Substitutions in an antibody Fv against a restriction-modification specificity protein

Our target is a Type I restriction modification DNA specificity domain-containing protein.

Target sequence: MTLKNYKTAKITEVADILGRPKKGTIYPEGCIGIQVSASKGETIYLDYDQEVDSKYVVVRPRGIIPYYLHLIVQRSMPVFLHRYRQGLNISAHDIRHMDITYHLDNEIQAHIALLMRTMEGKKE

Starting antibody Fv, numbered sequentially along each chain: VH: QVQLVQSGAEVKKPGSSVKVSCKASGYTFTGRAMHWVRQAPGQGLEWIGWIFPRSGNAEYNEKFKGKATITADESTNTAYMELSSLRSEDTAVYYCARGLHSDDETYWGQGTLVTVSS VL: DIQMTQSPSTLSASVGDRVTITCRSSQSLLDSDGDNYLEWYQQKPGKAPKLLIYKASNLQSGVPARFSGSGSGTEFTLTISSLQPDDFATYYCFQNYSDPDTFGQGTKVEVK

Folding the sequences together gives this model.
């Protein structure tokens, strides 16, 4: 049983909160965008370096497989929105209070990320 | 090499519309915002608006809301700007541009002259 | 909107002259990281603008070293240390600090 290999923590333990996109900045592959304006819980994964729309807050994974963190953030968004949304908006600073539950083993993280990306890439 | 190639010159009558295209190559189209800028004859440059091709969100200078509609087609790496209800004062060269930002290299299309005359 | 005011509107100069163009913004263009969101463009008739200077003072790759930018906050200067025949053109300052992006009205540098 591997329940002890999971941790619940604030997103800031495994990510830097970069805030709303700075105008003119190119954000690197591996970052995550969390919609904070008129949010319905959308998140994006940056699969290449890119400029990011101002409706997102940019999060940079740290010590965690980036695509895995994206999946974990997506799973956490409904609870997070329920607790922190004011009308249709989330404060960019409130992202730091997001609770996430993640597997500590990087190999497991990598396998989950690969599986989910493979499933998404199977467009017929 | 980044390249922005615009559609050719247009001559239009007042009240009609025009759609200018800007085909991008040499970079990941969805990774950079595309801007539109105009220059009336003998006048300075005016920023019209921009689009994020990945999201399809466009934002406009308030002066051009209702006049300009900016779209993008990811499948053809092409941005578009449509001008509606044309008037003689809409006569200008219209440019697309990438990287009107301090952190990125700036590239401009060759410009598209739109002439509006009776 | 941030207003961008250039001076002079027109400048007559000879090859070899030191040319100075100023640009004033109605709001500070300096962000919390110490970057000024001010650019200088050169434009010749029938051509698209060409970036010369970004972040107020950084020379764009391929631009001759006789071009330099200075200033911070609300006051900025483009300097051509020794004007060359290729430098007769119109120059624009441009802010990309906040939407809408805005250009100065332009400064035409012409032969004296």
């Amino acid at each position: 049983m591997t329940l002890k290999n999971y941790k619940t923590a604030k997103i800031t333990e495994v990510a830097d909160i970069l805030g709303r996109p700075k105008k003119g900045t190119i954000y690197p592959e591996g970052c995550i965008g969390i919609q904070v304006s008129a949010s319905k819980g959308e998140t994006i994964y940056l699969d290449y370096d890119q400029e990011v729309d101002s409706k997102y807050v940019v999060v940079r994974p740290r010590g965690i497989i980036p695509y895995y963190l994206h999946l974990i953030v997506q799973r956490s968004m409904p609870v997070f929105l329920h607790r922190y949304r004011q009308g249709l908006n989330i404060s960019a600073h409130d992202i730091r209070h997001m609770d996430i539950t993640y597997h500590l083993d990087n190999e497991i993280q990598a396998h989950i990320a690969l599986l989910m990306r493979t499933m998404e890439g199977k467009k017929e | 090499q980044v390249q922005l190639v615009q559609s050719g010159a247009e001559v239009k009558k007042p009240g009609s519309s025009v759609k200018v295209s800007c085909k991008a190559s040499g970079y990941t189209f969805t990774g950079r915002a595309m801007h539109w800028v105009r220059q009336a004859p003998g006048q300075g440059l005016e920023w019209i608006g921009w689009i994020f091709p990945r999201s399809g969100n466009a934002e406009y200078n308030e002066k051009f809301k209702g006049k300009a509609t900016i779209t993008a087609d990811e499948s053809t790496n092409t941005a578009y700007m449509e001008l509606s209800s044309l008037r003689s004062e809409d006569t200008a060269v219209y440019y697309c541009a990438r990287g009107l930002h301090s952190d990125d290299e700036t590239y401009w299309g060759q410009g598209t002259l739109v002439t509006v005359s009776s | 909107d941030i207003q961008m005011t250039q001076s002079p509107s027109t400048l007559s100069a000879s090859v070899g002259d030191r040319v100075t163009i100023t640009c004033r913004s109605s709001q500070s263009l300096l962000d919390s990281d110490g970057d000024n969101y001010l650019e200088w463009y050169q434009q010749k008739p029938g051509k698209a603008p060409k970036l010369l200077i970004y972040k107020a003072s950084n020379l764009q790759s391929g631009v001759p070293a006789r071009f330099s930018g200075s200033g911070s906050g609300t006051e900025f200067t483009l300097t051509i240390s020794s004007l060359q025949p290729d430098d007769f053109a119109t120059y624009y300052c441009f802010q990309n600090y906040s939407d809408p992006d805005t250009f100065g009205q332009g400064t035409k540098v012409e032969v004296k």

The structures and binding effects we discuss are all inferred by computation, and none has been measured.

Our first design combines heavy-chain Arg32→Tyr in CDR-H1 with Asn57→Asp in CDR-H2, and predicted affinity decreases sharply. In the starting antibody, Arg32 lies against target Ile26 and Glu51 and hydrogen-bonds to the backbone of target Asp49, while Asn57 hydrogen-bonds to target Asp53. The variant cannot be placed reliably on the target, and this pair alone cannot tell us which substitution is responsible. The starting antibody remains the template, the best design so far, on which we build.

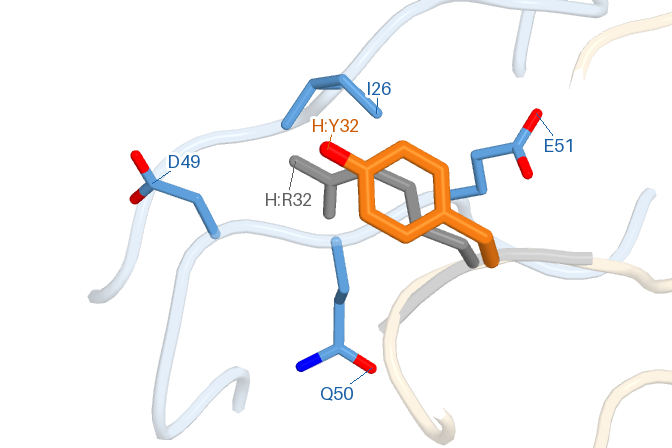
Heavy-chain Arg32→Tyr, with the old side chain in gray, the new one in orange, and target Ile26, Asp49, Gln50 and Glu51 in blue. These views use one predicted model apiece and draw its polar contacts as dashes; some don't hold up in repeat predictions, and the text doesn't count them.

Next, heavy-chain Gly31→Asp in CDR-H1 is predicted to be strongly deleterious. The glycine makes a backbone-to-backbone hydrogen bond with target Glu51. We have no dependable structure for the variant, but a carboxylate may be unwelcome so near target Asp49 and Glu51. We keep the template.

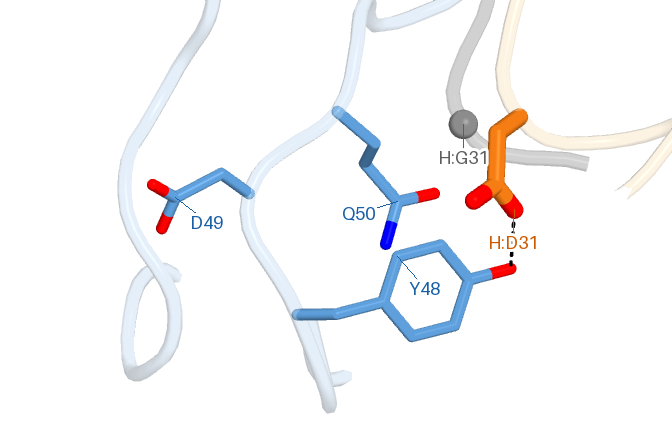
Heavy-chain Gly31→Asp beside target Tyr48, Asp49 and Gln50.

In CDR-L3, we pair light-chain Asp99→Glu with Asp101→Tyr, and see a large decrease in predicted affinity. Both aspartates form salt bridges with target Lys23. Lengthening one acid and removing the other plausibly disturbs that pairing, though the new geometry is uncertain and the effects cannot be separated. Both aspartates stay.

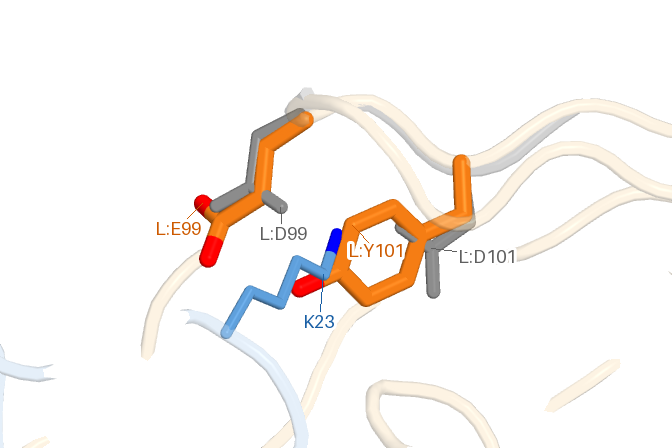
Light-chain Asp99→Glu and Asp101→Tyr, overlaid on the template's pose, with target Lys23.

Heavy-chain Gly31→Asn together with Arg54→Tyr is predicted to be highly deleterious. In the template, Gly31 bonds to the target backbone, and Arg54 in CDR-H2 hydrogen-bonds to target Gln50 and the backbone of target Tyr45. Tyrosine could hardly reproduce arginine's spread of donors, but no trustworthy complex emerges and either substitution may be at fault. We take neither.

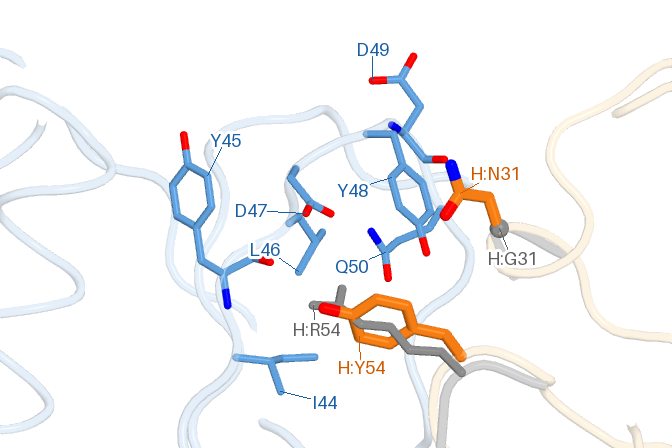
Heavy-chain Gly31→Asn and Arg54→Tyr, overlaid on the template's pose, with the target stretch from Ile44 to Gln50.

With light-chain Ser98→Leu in CDR-L3, predicted affinity decreases. The serine only grazes target Lys23, and the leucine variant has no well-defined placement, so contacts explain little. Perhaps extra bulk disturbs the loop carrying light-chain Asp99 and Asp101. The serine stays.

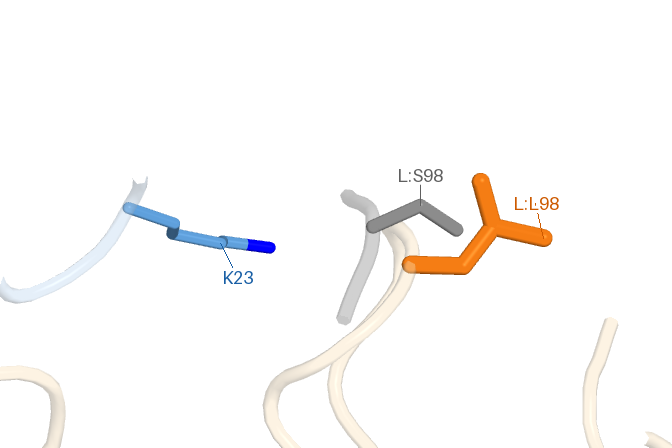
Light-chain Ser98→Leu near target Lys23.

Now take light-chain Tyr37→Glu in CDR-L1. Predicted affinity increases. The tyrosine rests against target Lys22 and hydrogen-bonds to it, whereas the glutamate hardly reaches it, so direct contacts do not explain the gain. One possibility is longer-range attraction, since Glu37 adds negative charge near a lysine already held by light-chain Asp31, Asp33 and Asp35. This design becomes the template.

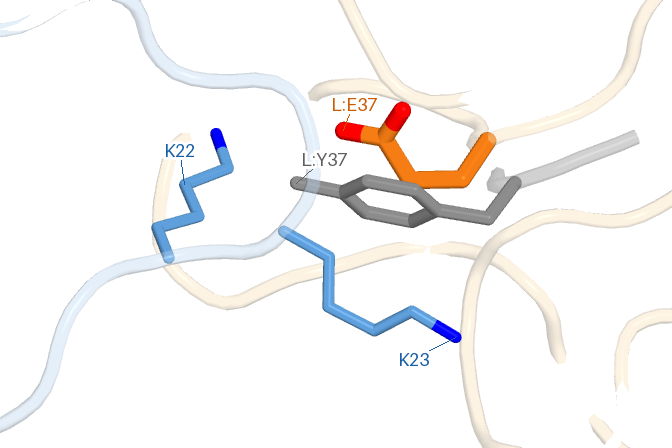
Light-chain Tyr37→Glu with target Lys22 and Lys23.

On that template, heavy-chain Ser55→Asp in CDR-H2 decreases predicted affinity steeply. The serine hydroxyl hydrogen-bonds to target Asp53. Although the variant's binding mode is unresolved, the likely trouble is that a donor has become a negative charge facing another negative charge. We set it aside.

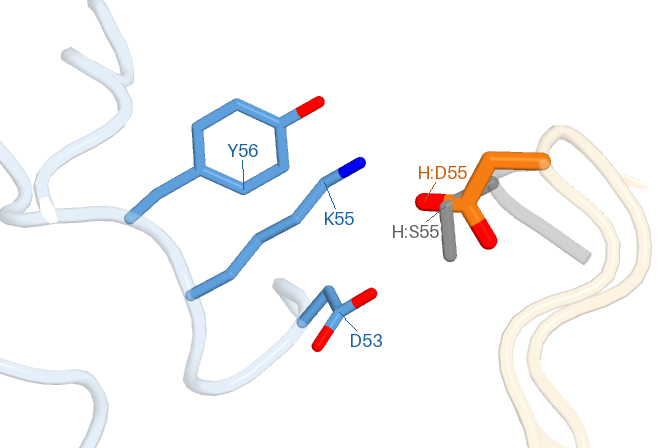
Heavy-chain Ser55→Asp, overlaid on the template's pose, with target Asp53, Lys55 and Tyr56.

Heavy-chain Asp104→Leu in CDR-H3 is predicted to be neutral. The aspartate only brushes target Ile26, while leucine settles against it, a natural hydrophobic match. Elsewhere, however, heavy-chain Arg32 loses its hydrogen bond to the backbone of target Asp49, and heavy-chain Asp103 loses a backbone bond to target Gly24. Gain and losses may cancel, and the template is unchanged.

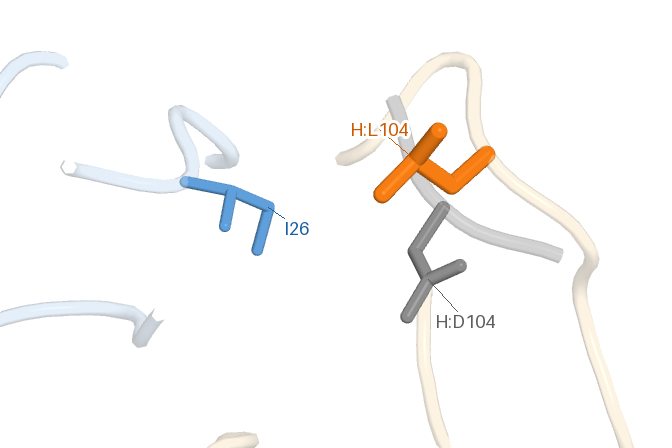
Heavy-chain Asp104→Leu beside target Ile26.

Back in CDR-H2, heavy-chain Glu59→Ser is predicted to be strongly deleterious. The glutamate sits close to target Asp53, so you might expect removing its charge to help. But in this template it also hydrogen-bonds to target Ser54, which a shorter serine may not reach. That reading is tentative, because the variant yields no reliable complex. Glu59 stays.

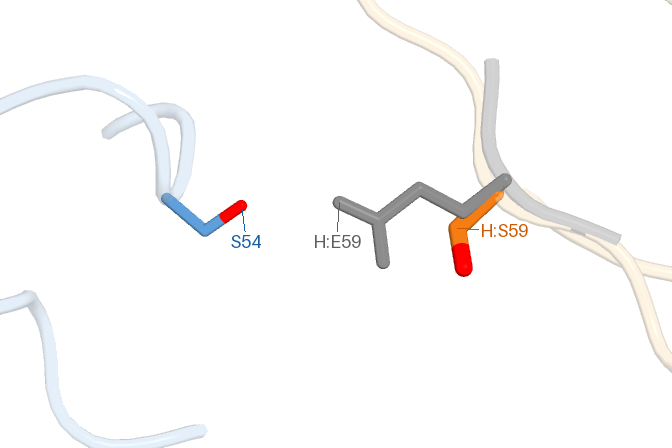
Heavy-chain Glu59→Ser, overlaid on the template's pose, with target Ser54.

Our next design carries light-chain Asn96→Tyr in CDR-L3, which is predicted to be beneficial. Asparagine makes only marginal contact with target Lys23. Tyrosine lies against that lysine and adds a backbone hydrogen bond to it. An aromatic ring offers a broad surface for the hydrocarbon part of a lysine, which may explain the gain. Tyr96 joins Glu37 in the template.

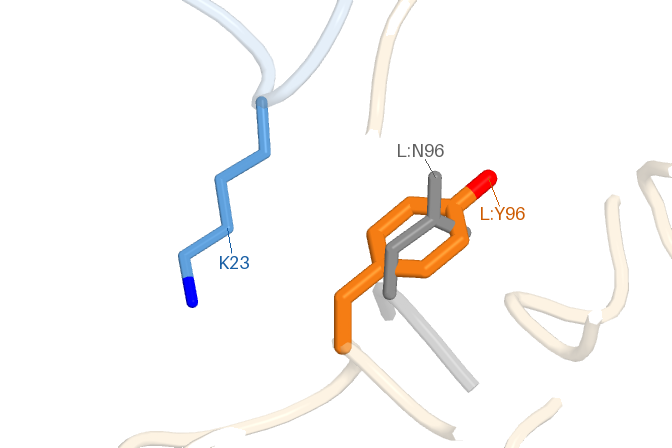
Light-chain Asn96→Tyr beside target Lys23.

When we make heavy-chain Arg32→Gln, predicted affinity decreases. Glutamine keeps the contact with target Ile26 but gives up arginine's contact with target Glu51 and its bond to the target Asp49 backbone. Heavy-chain Arg54 also loses touch with target Ile44. Arginine's length and positive charge probably suit this acidic stretch better, and we retain it.

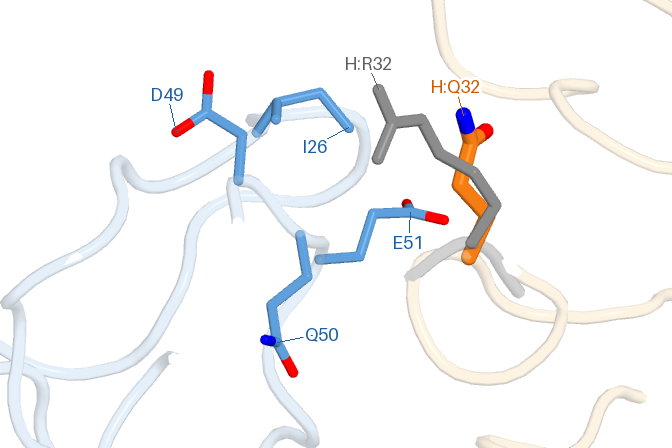
Heavy-chain Arg32→Gln among target Ile26, Asp49, Gln50 and Glu51.

Light-chain Tyr96→Leu is predicted to be deleterious. The close packing and backbone hydrogen bond with target Lys23 dwindle to a glancing contact. Light-chain Glu37 gains a salt bridge to target Lys22, but apparently that does not compensate. Hydrophobicity alone seems insufficient at position 96, so the tyrosine stays.

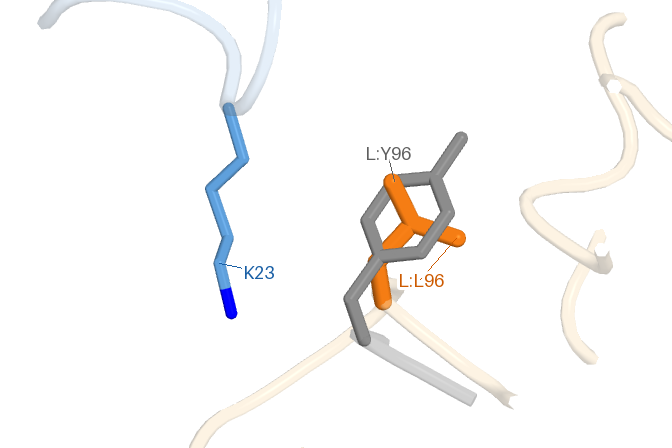
Light-chain Tyr96→Leu beside target Lys23.

We now combine heavy-chain Gly31→Ala in CDR-H1 with Asp103→Leu in CDR-H3, and predicted affinity increases. Alanine preserves the backbone bond to target Glu51 and adds packing against target Tyr48 and Gln50. Position 103 has no persistent target contact before or after, and heavy-chain Arg32 loses its bond to the target Asp49 backbone. A small methyl group fitting where aspartate fared badly is an appealing explanation, but neither substitution is tested alone, so neither can claim the credit. Both enter the template.

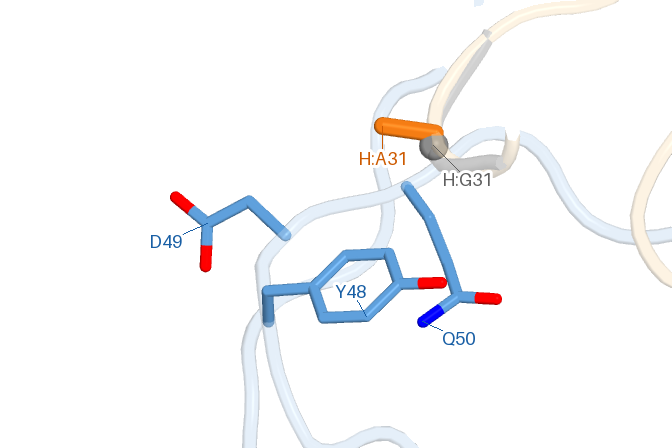
Heavy-chain Gly31→Ala with target Tyr48, Asp49 and Gln50.

Heavy-chain Phe52→Glu in CDR-H2 brings a large decrease in predicted affinity. The phenyl ring lies across target Glu51, Val52 and Asp53. The variant cannot be positioned with confidence, but we can infer that it sacrifices this packing and brings an acid toward two others. We keep phenylalanine.

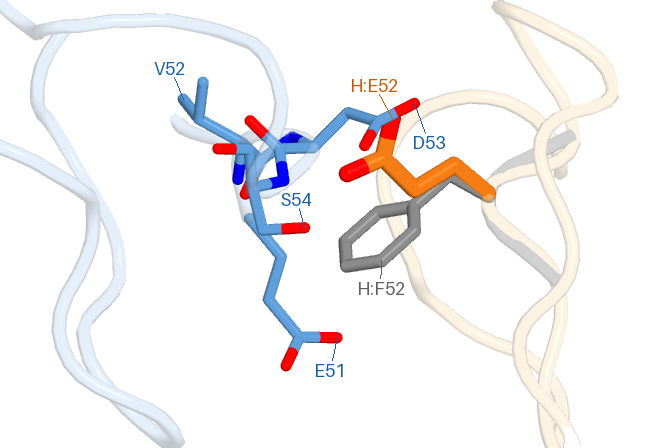
Heavy-chain Phe52→Glu, overlaid on the template's pose, with target Glu51, Val52, Asp53 and Ser54.

Heavy-chain Asn57→Asp, now by itself, is predicted to be neutral. Asparagine touches and hydrogen-bonds to target Asp53. Aspartate instead puts a like charge near that residue, while contacting target Lys55 and forming a salt bridge with it. The attraction plausibly offsets the cost, and the template keeps Asn57.

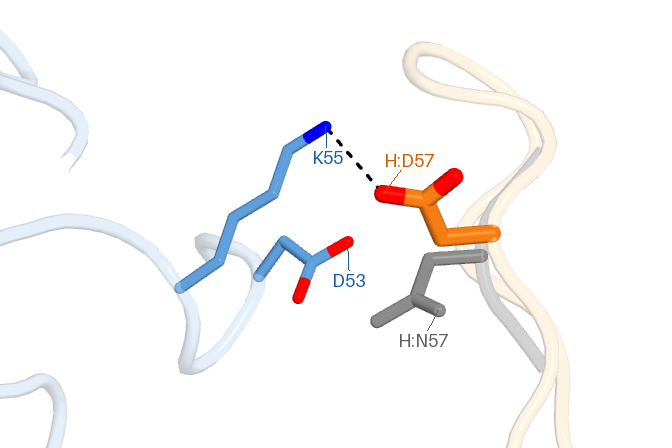
Heavy-chain Asn57→Asp with target Asp53 and Lys55.

With heavy-chain Arg32→Tyr by itself, predicted affinity decreases greatly. Tyrosine still meets target Ile26 but loses target Glu51, and heavy-chain Arg54 again parts from target Ile44. Glutamine showed similar losses at a smaller cost, so the rigid ring may carry an extra penalty that the contacts do not reveal. This suggests Tyr32 was the main liability in our first design, although the template has since changed. Arg32 stays.

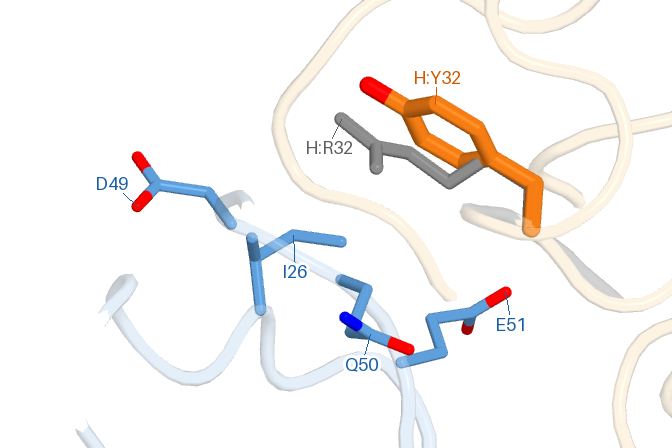
Heavy-chain Arg32→Tyr among target Ile26, Asp49, Gln50 and Glu51.

The best design overall therefore carries heavy-chain Gly31→Ala and Asp103→Leu with light-chain Tyr37→Glu and Asn96→Tyr. Together they are predicted to be strongly beneficial relative to the start, and the interface is modelled with confidence.

Its sequence is: VH: QVQLVQSGAEVKKPGSSVKVSCKASGYTFTARAMHWVRQAPGQGLEWIGWIFPRSGNAEYNEKFKGKATITADESTNTAYMELSSLRSEDTAVYYCARGLHSLDETYWGQGTLVTVSS VL: DIQMTQSPSTLSASVGDRVTITCRSSQSLLDSDGDNELEWYQQKPGKAPKLLIYKASNLQSGVPARFSGSGSGTEFTLTISSLQPDDFATYYCFQYYSDPDTFGQGTKVEVK

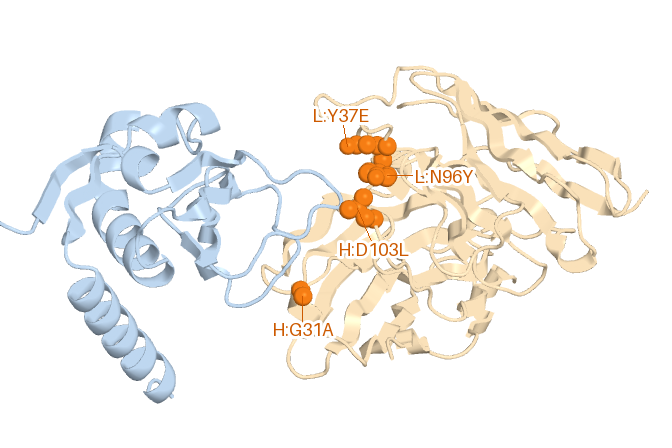
The whole final complex, with the target in pale blue, the antibody in pale orange and the side chains that differ from the start as orange spheres.

So what does this target want from a binder? Around target Lys22 and Lys23, the predictions favor an acidic light-chain surface: Asp31, Asp33 and Asp35 for the first lysine, and Asp99 and Asp101 for the second. They also favor glutamate nearby at light-chain 37 and a tyrosine ring at light-chain 96, lying against target Lys23.

Along target Ile44 to Ser54, they favor heavy-chain packing and hydrogen bonds. That means a small residue at 31, whose backbone bonds to target Glu51, arginine at 32, an aromatic ring at 52, serine at 55 and glutamate at 59. Heavy-chain Arg54 and the threonines at 28 and 30 also contact this stretch, though none is tested alone, while position 57 accepts asparagine or aspartate.

The predictions argue against acids at heavy-chain 31, 52 and 55, close to the target's own acids, against glutamine or tyrosine at heavy-chain 32, and against leucine at light-chain 96 or 98. And before removing an apparently mismatched charge such as heavy-chain Glu59, check what else that side chain does.